# Designing a nanobody against a DUF2019 domain-containing protein

The target is a DUF2019 domain-containing protein from Pseudomonadota.

Target sequence: MRKQDLHEMATPELVALFAKIVVGQDEALLGNQIARFNRLFGVMAEIADELKARDGDQRTALLSLFEYPNIQVRLQAAKLTLAVAPVEARRQLEAIASSKWFPQAGDAGMCLSFLDDGTFKPK

Starting nanobody, numbered sequentially along the chain: EVQLVESGGGLVQPGGSLTLSCAASGFTFRKSSMAWYRQAPGKKRELVAFISNNGKTDYMDSVKGRFTISRDNAKNSVYLQMNSLRAEDTAVYYCAARAFFRPGLSWGQGTLVTVSS

Predicted complex (target, then binder):
């Protein structure tokens, strides 16, 4: 997906694409596809940057993904909304950290640990 | 640079035991989650066990009660104690880490465990 195409997409379309890209991250983890994972992580970051640049910071649209069936999607949506919805995003991270899923539960716990000690400062 | 170095693999008979070790460097170990994966020939890599930064553990069903994951934050090491080994446990075992600020998993090169009579 080219950056120019993201700018032209409506916010609901960006949210749908976000979910699709992040499902791909989960698949790449199972397949040990490091290069694919990194590319998909980059595309996810571009979608988040586009939403952030939109009037009113539209990353809050990612809150709709907190009920998404795939746990990688729930995790990344929570991490990327910490700056705009800190209470809701933290609650979601706590739920994921209590789950049995790896690496997502471990990643959520790590994120909470660094939020609490001030090492990670969402913007 | 993240480095994970596995050791302790080898040939063992069914019913035997083996301890795998993974020495970690290049990241804040005590704040990271760690896991063991395995890959048998012709199979997909699968999660065996994980241990969170605060010590929470979980296991795949087929190894529950036989395998124990543990960590030593003073030595930057994670361990897998494997008891009551079976032929189906034969695989290359990989240490994996979730290092803070990296997008994916970091992997070791693996250590071979062969369970054969």
């Amino acid at each position: 997906m080219r950056k120019q195409d993201l700018h032209e997409m409506a916010t609901p379309e960006l949210v749908a694409l976000f979910a699709k890209i992040v499902v791909g991250q989960d698949e790449a983890l199972l397949g040990n596809q490091i290069a694919r994972f990194n590319r998909l992580f980059g595309v996810m970051a571009e979608i988040a940057d586009e939403l952030k640049a939109r009037d009113g910071d539209q990353r809050t649209a990612l809150l709709s993904l907190f009920e998404y069936p795939n746990i990688q999607v729930r995790l990344q949506a929570a991490k990327l909304t910490l700056a705009v919805a800190p209470v809701e995003a933290r609650r979601q991270l706590e739920a994921i950290a209590s789950s049995k899923w790896f690496p997502q539960a471990g990643d959520a716990g790590m994120c909470l640990s660094f939020l609490d000690d001030g090492t990670f400062k969402p913007k | 640079e993240v480095q994970l170095v596995e050791s302790g693999g080898g040939l063992v008979q069914p019913g035997g035991s083996l301890t795998l070790s993974c020495a970690a460097s290049g990241f804040t170990f005590r704040k990271s989650s760690m896991a063991w994966y395995r890959q048998a020939p012709g199979k997909k890599r699968e999660l065996v066990a994980f241990i969170s930064n605060n010590g929470k553990t979980d296991y795949m069903d087929s190894v529950k009660g036989r395998f124990t994951i543990s960590r030593d934050n003073a030595k930057n090491s994670v361990y897998l104690q494997m008891n009551s080994l079976r032929a189906e446990d034969t695989a290359v075992y990989y240490c994996a880490a979730r290092a803070f600020f990296r997008p994916g998993l970091s992997w070791g090169q693996g250590t071979l465990v062969t369970v054969s009579s």

All structures and outcomes here are computed predictions, untested by experiment.

## Trial 1

What happens with K56R, which exchanges one positive side chain for another in the binder's CDR2? Predicted affinity stays about the same, so the starting design remains the incumbent, the best so far. Lysine hydrogen-bonds to the backbone of target S99. Arginine keeps that bond, adds one to the backbone of S98 and rests against that residue, but these extra contacts bring no evident benefit.

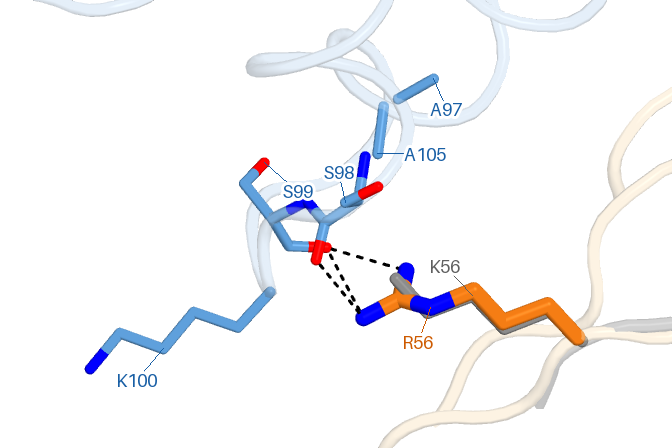
K56R beside target S98 and S99, with the old side chain gray, the new one orange and target residues blue. Dashes in these pictures mark polar contacts in a single prediction; a bond that most other predictions lack is treated as absent in the text.

## Trial 2

How does the binder respond to losing a CDR1 charge through K31M? It is predicted to bind better, and this design becomes the incumbent. Both side chains lie against target F114. The likely difference is chemical, since an uncharged, hydrophobic methionine can cover the ring without drawing a charged group away from water.

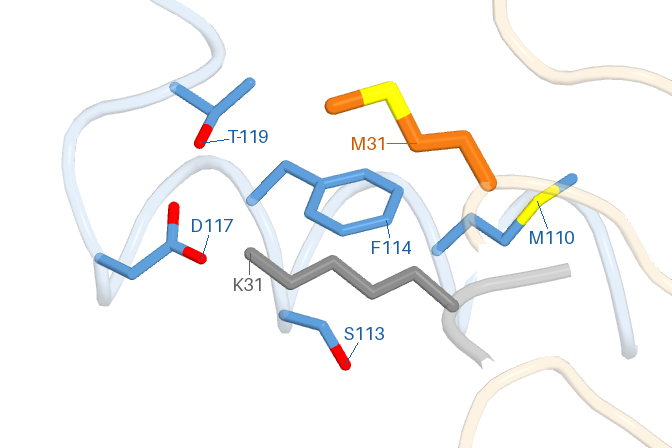
K31M with target M110, S113, F114 and T119.

## Trial 3

What follows from two CDR3 mutations together, F101L/P103D? They are expected to reduce affinity sharply and are dropped. In the incumbent, binder F101 only grazes target T119, while binder P103 sits against target F37 and F41. The mutant cannot be placed reliably on the target. Trading a rigid proline for a charge beside two aromatic rings is a plausible cause, though F101L may contribute.

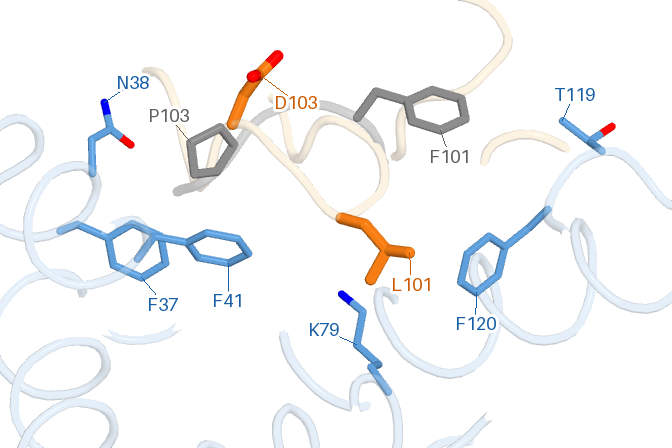
F101L/P103D with target F37, F41, T119 and F120.

## Trial 4

What does F100L, an aliphatic side chain in place of a CDR3 ring, do? The design is predicted to bind far worse, so the incumbent stands. Binder F100 nestles among target M110, C111, F114 and F120, whereas with leucine no dependable binding arrangement emerges. This hydrophobic patch seems to need the size and flat face of the ring.

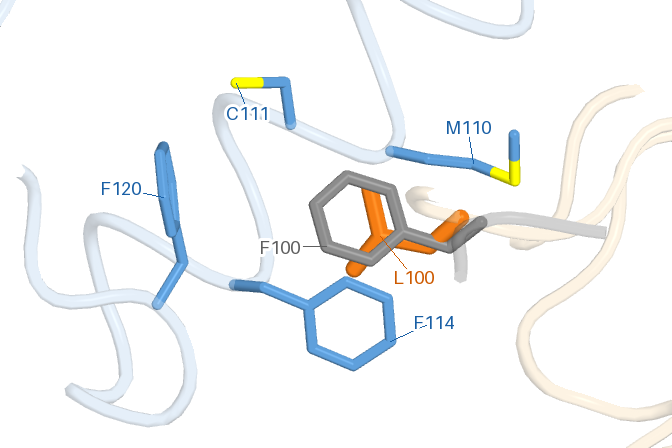
F100L with target M110, C111, F114 and F120.

## Trial 5

Where does D58Y/R98K, spanning CDR2 and CDR3, take the design? It is expected to enhance affinity greatly, and both mutations join the incumbent. Binder Y58 leans on target K100, as the aspartate did. Binder K98 keeps the arginine's contact with target P103 and its salt bridge to target D107, but loses the close approach to positively charged target K79. Relief of that repulsion could explain the gain, although this trial cannot separate the two mutations.

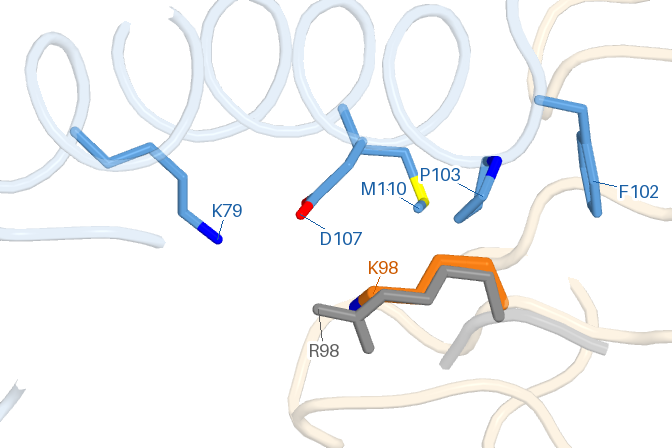
R98K with target K79, P103 and D107.

## Trial 6

And if CDR3 receives K98R/P103L? Predicted binding is much worse, and neither mutation is kept. Arginine still pairs with target D107 but again brings its charge near target K79. Binder L103 touches target F41 while missing F37, which the proline reached. Renewed repulsion, a less constrained loop or both may be responsible.

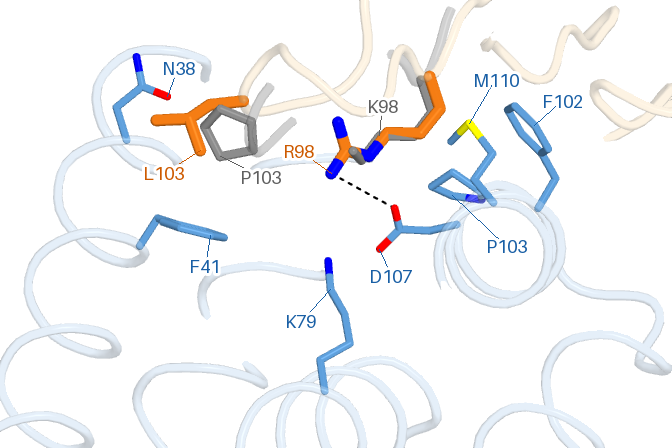
K98R/P103L with target F41, K79, P103 and D107.

## Trial 7

What comes of putting a ring into CDR2 with N53H? The mutation is expected to enhance affinity and is carried forward. Asparagine meets only target M110, whereas histidine spreads across target G109, M110, S113 and F114 and hydrogen-bonds to S113. A flat ring with polar nitrogens appears well matched to a stretch of helix offering both hydrophobic surface and a hydroxyl.

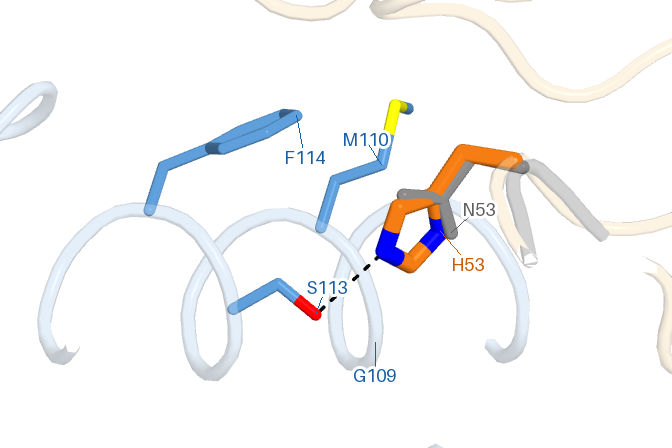
N53H with target G109, M110, S113 and F114.

## Trial 8

How does Y58E/A99Q, in CDR2 and CDR3, compare with the new incumbent? It is predicted to bind about equally well and is not adopted. Binder position 58 trades contact with target K100 for target F102, while position 99 barely reaches target M110 with either side chain. Binder F101 also settles against target T119, yet the rearrangement has little net effect.

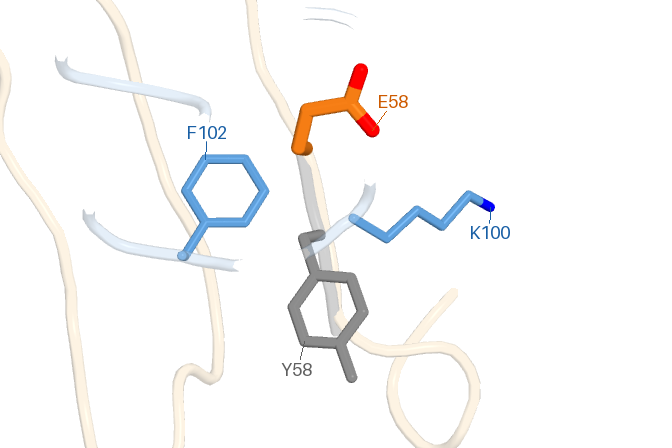
Y58E with target K100 and F102.

## Trial 9

What if CDR2 becomes more negative through K56S/Y58D? Expected affinity hardly moves, and the incumbent stays. Binder K56, which now hydrogen-bonds to the backbone of target A97, gives way to a serine with no stable contact. Binder D58 lies against target K100, as tyrosine does. Unless the two effects cancel, Y58 is dispensable, which points to R98K as the likelier source of the gain in trial 5.

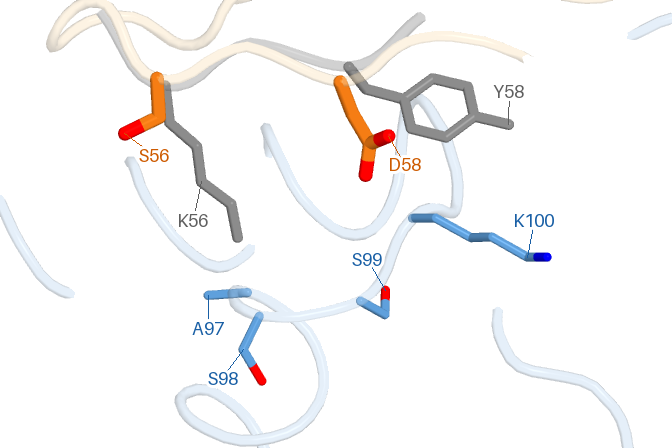
K56S/Y58D with target A97, S98, S99 and K100.

## Trial 10

What does A99Q do alone in CDR3? It leaves predicted affinity essentially unchanged and is set aside. Alanine and glutamine both merely brush target M110. Elsewhere, binder S33 gains contact with target F102 and binder F101 with target T119, while binder H53 loses target F114. Position 99 itself seems peripheral to the interface.

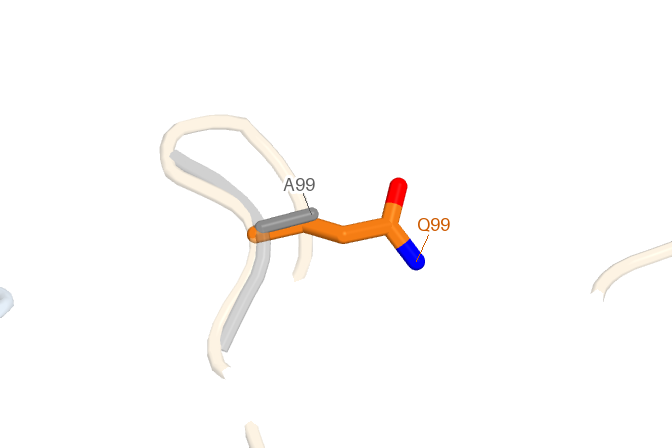
A99Q, with no target residue near enough to be drawn.

## Trial 11

How does K56R fare in the present incumbent? Once again the design is predicted to bind about as well, so lysine stays. This time the backbone hydrogen bond to target A97 is lost and arginine finds no lasting partner. Together with trials 1 and 9, this suggests that hydrogen bonds from this position count for little, perhaps because water serves the target backbone equally well.

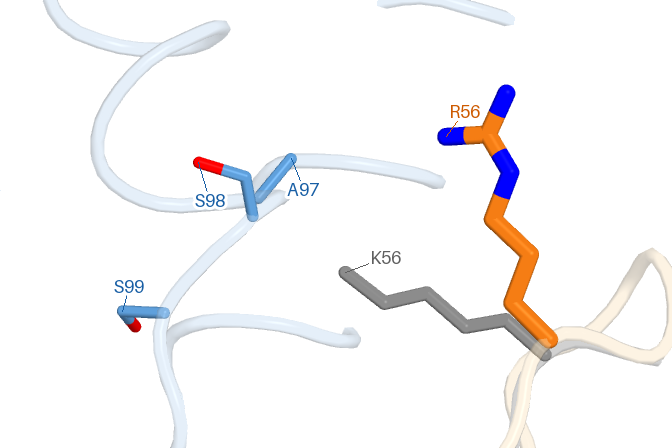
K56R with target A97, S98 and S99.

## Trial 12

What about smaller side chains in CDR2 and CDR3, with N54S/F101V? The pair is expected to reduce affinity and is discarded. Binder N54 and F101 only skim target S113 and T119, respectively, and neither replacement holds a steady contact. Such faint contacts do not readily explain the loss, and neither mutation can be singled out.

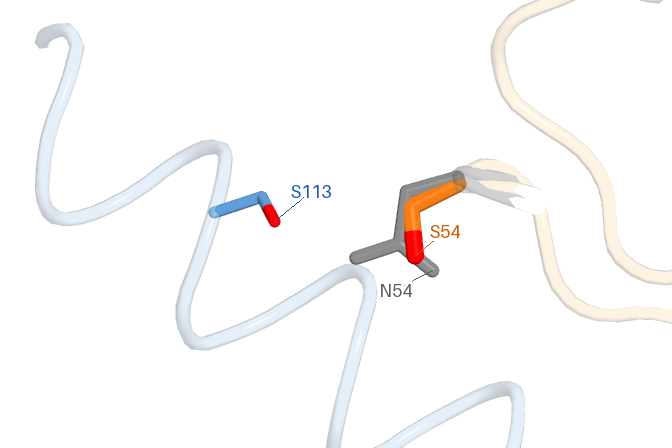
N54S with target S113.

## Trial 13

What is the effect of M34R in CDR1? The design is predicted to bind far worse, and methionine is retained. Either residue scarcely reaches target F102, and binder H53 loses target F114, as it did harmlessly in trial 10. The contacts therefore explain little. This position usually points into a nanobody's core, where a charge could disturb the support for the binding loops.

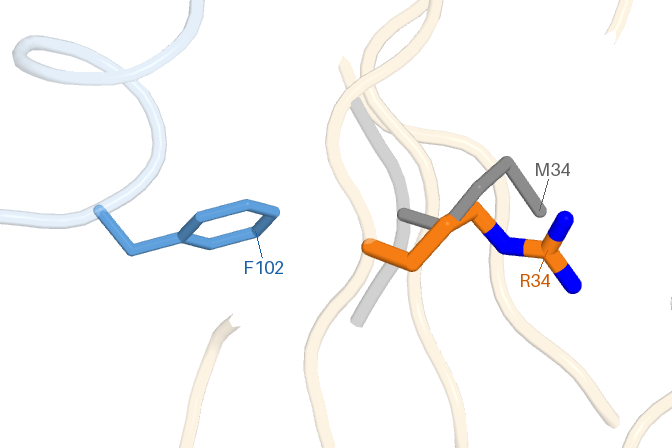
M34R with target F102.

## Trial 14

Does a positive charge in CDR2, from N54K, change anything? Predicted affinity is much the same, leaving the incumbent in place. Lysine, like asparagine, makes only glancing contact with target S113. At this edge of the interface, its charge can probably remain in water.

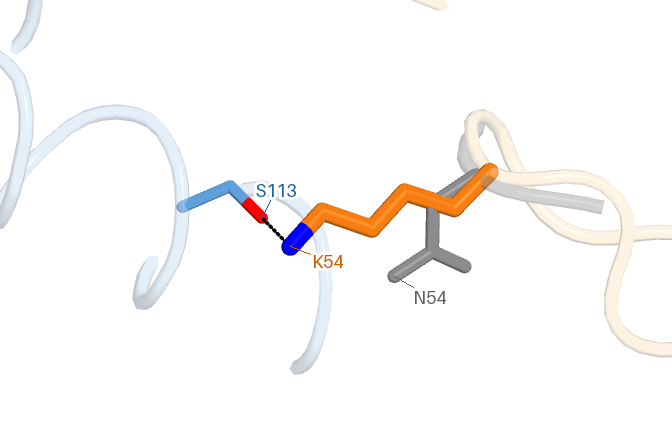
N54K with target S113.

## Trial 15

What happens when S32A removes a hydroxyl from CDR1? No real change in affinity is expected, and the incumbent keeps its serine. Both residues sit at the fringe of target M110, so the hydroxyl appears to add little. Neighbouring binder S33 picks up contact with target F102, to no clear advantage.

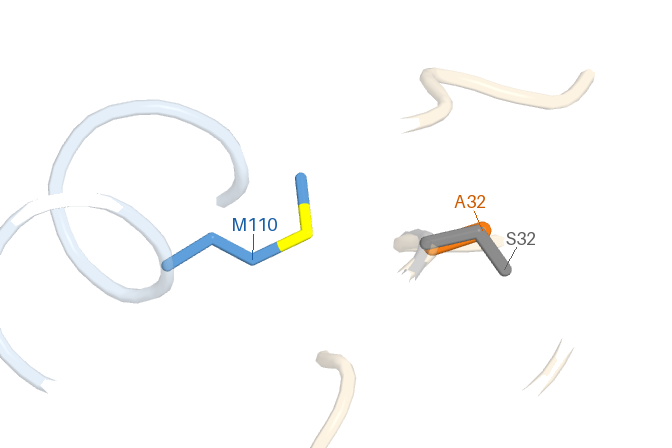
S32A with target M110.

## Trial 16

How does a beta-branched side chain behave in CDR3, with F100I? It is expected to reduce affinity, so phenylalanine stays. Isoleucine still meets target M110 and F114 but no longer reaches C111 or F120, and a hydrogen bond gained between binder W107 and target N32 does not compensate. As with leucine, hydrophobicity alone seems insufficient without the ring's reach.

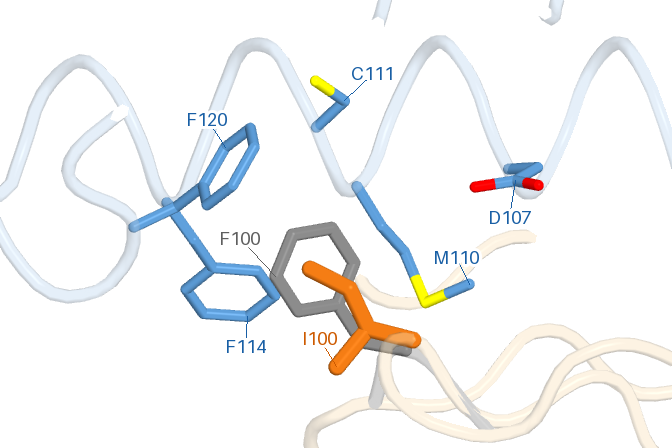
F100I with target M110, C111, F114 and F120.

## Trial 17

What do two aspartates, S33D/N54D, bring to CDR1 and CDR2? The mutant is predicted to bind worse and is passed over. Binder D33 keeps the serine's contact with target G106 and adds M110, while binder D54 loses a faint contact with target S113. Binder A35 and Y37 lose target F102, which binder Y58 picks up, and binder F50 exchanges target K100 for G106. An acid near target D107 may unsettle this region, though either mutation could be responsible.

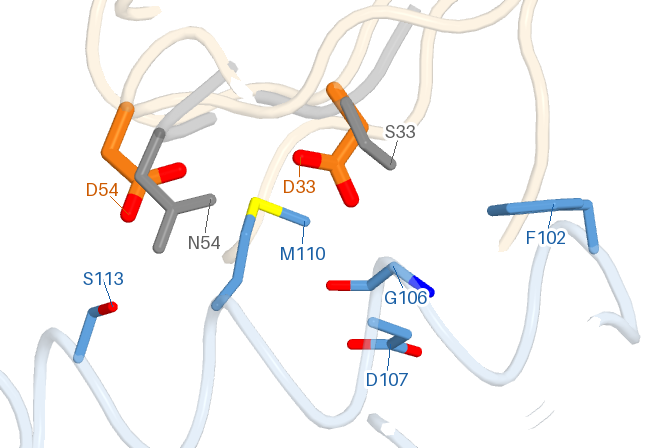
S33D/N54D with target F102, G106, D107, M110 and S113.

## Trial 18

What results from M31D/A96G, in CDR1 and at the base of CDR3? The combination is expected to reduce affinity greatly, and the incumbent is unchanged. Aspartate takes methionine's place against target F114, and glycine gives up alanine's slight contact with target F102. The binder shifts, so its S33 leaves target G106 and its A35 and Y37 leave target F102, while its R45, F50 and Y58 find new contacts. A negative charge against a ring and a looser loop base are both plausible causes.

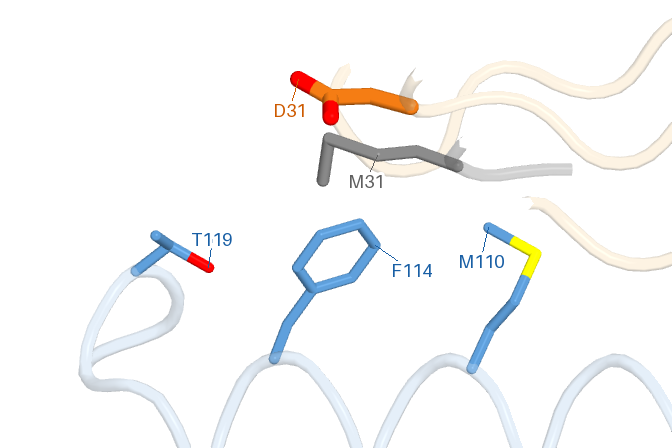
M31D with target M110, F114 and T119.

## The final design

The best design is the incumbent from trial 7, which carries K31M/N53H/D58Y/R98K and is predicted to bind far better than the start, with a confidently modelled interface.

Final sequence: EVQLVESGGGLVQPGGSLTLSCAASGFTFRMSSMAWYRQAPGKKRELVAFISHNGKTYYMDSVKGRFTISRDNAKNSVYLQMNSLRAEDTAVYYCAAKAFFRPGLSWGQGTLVTVSS

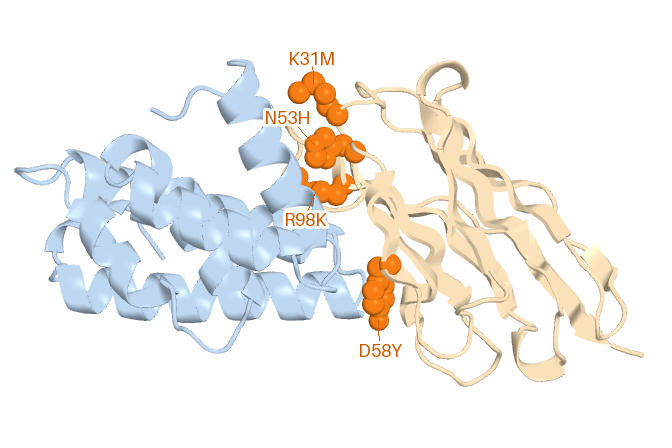
The whole final complex, with the target pale blue, the binder pale orange and side chains that differ from the start as orange spheres.

## What does this target want from a binder?

The predictions favor covering the hydrophobic patch formed by target M110, C111, F114 and F120. An aromatic ring at binder position 100 spans it, methionine at 31 lies against target F114, and histidine at 53 combines packing with a hydrogen bond to target S113. They also appear to favor lysine at binder position 98, pairing with target D107 while avoiding target K79, although that mutation is never tested alone.

In the model, binder A35, Y37, L47, F50 and L105 surround target F102, and binder P103 rests on target F41. The residues in that first group are never mutated, but both designs that pull A35 and Y37 off target F102 are predicted to bind worse, as are both that replace the proline. Binder positions 32, 56, 58 and 99 seem tolerant of the mutations tried.

The predictions disfavor leucine or isoleucine at binder position 100 and arginine at 34. Less certainly, since the evidence comes from paired mutations, they also disfavor shrinking binder F101 and placing aspartate at binder positions 31, 33 or 103, beside the target's hydrophobic surfaces.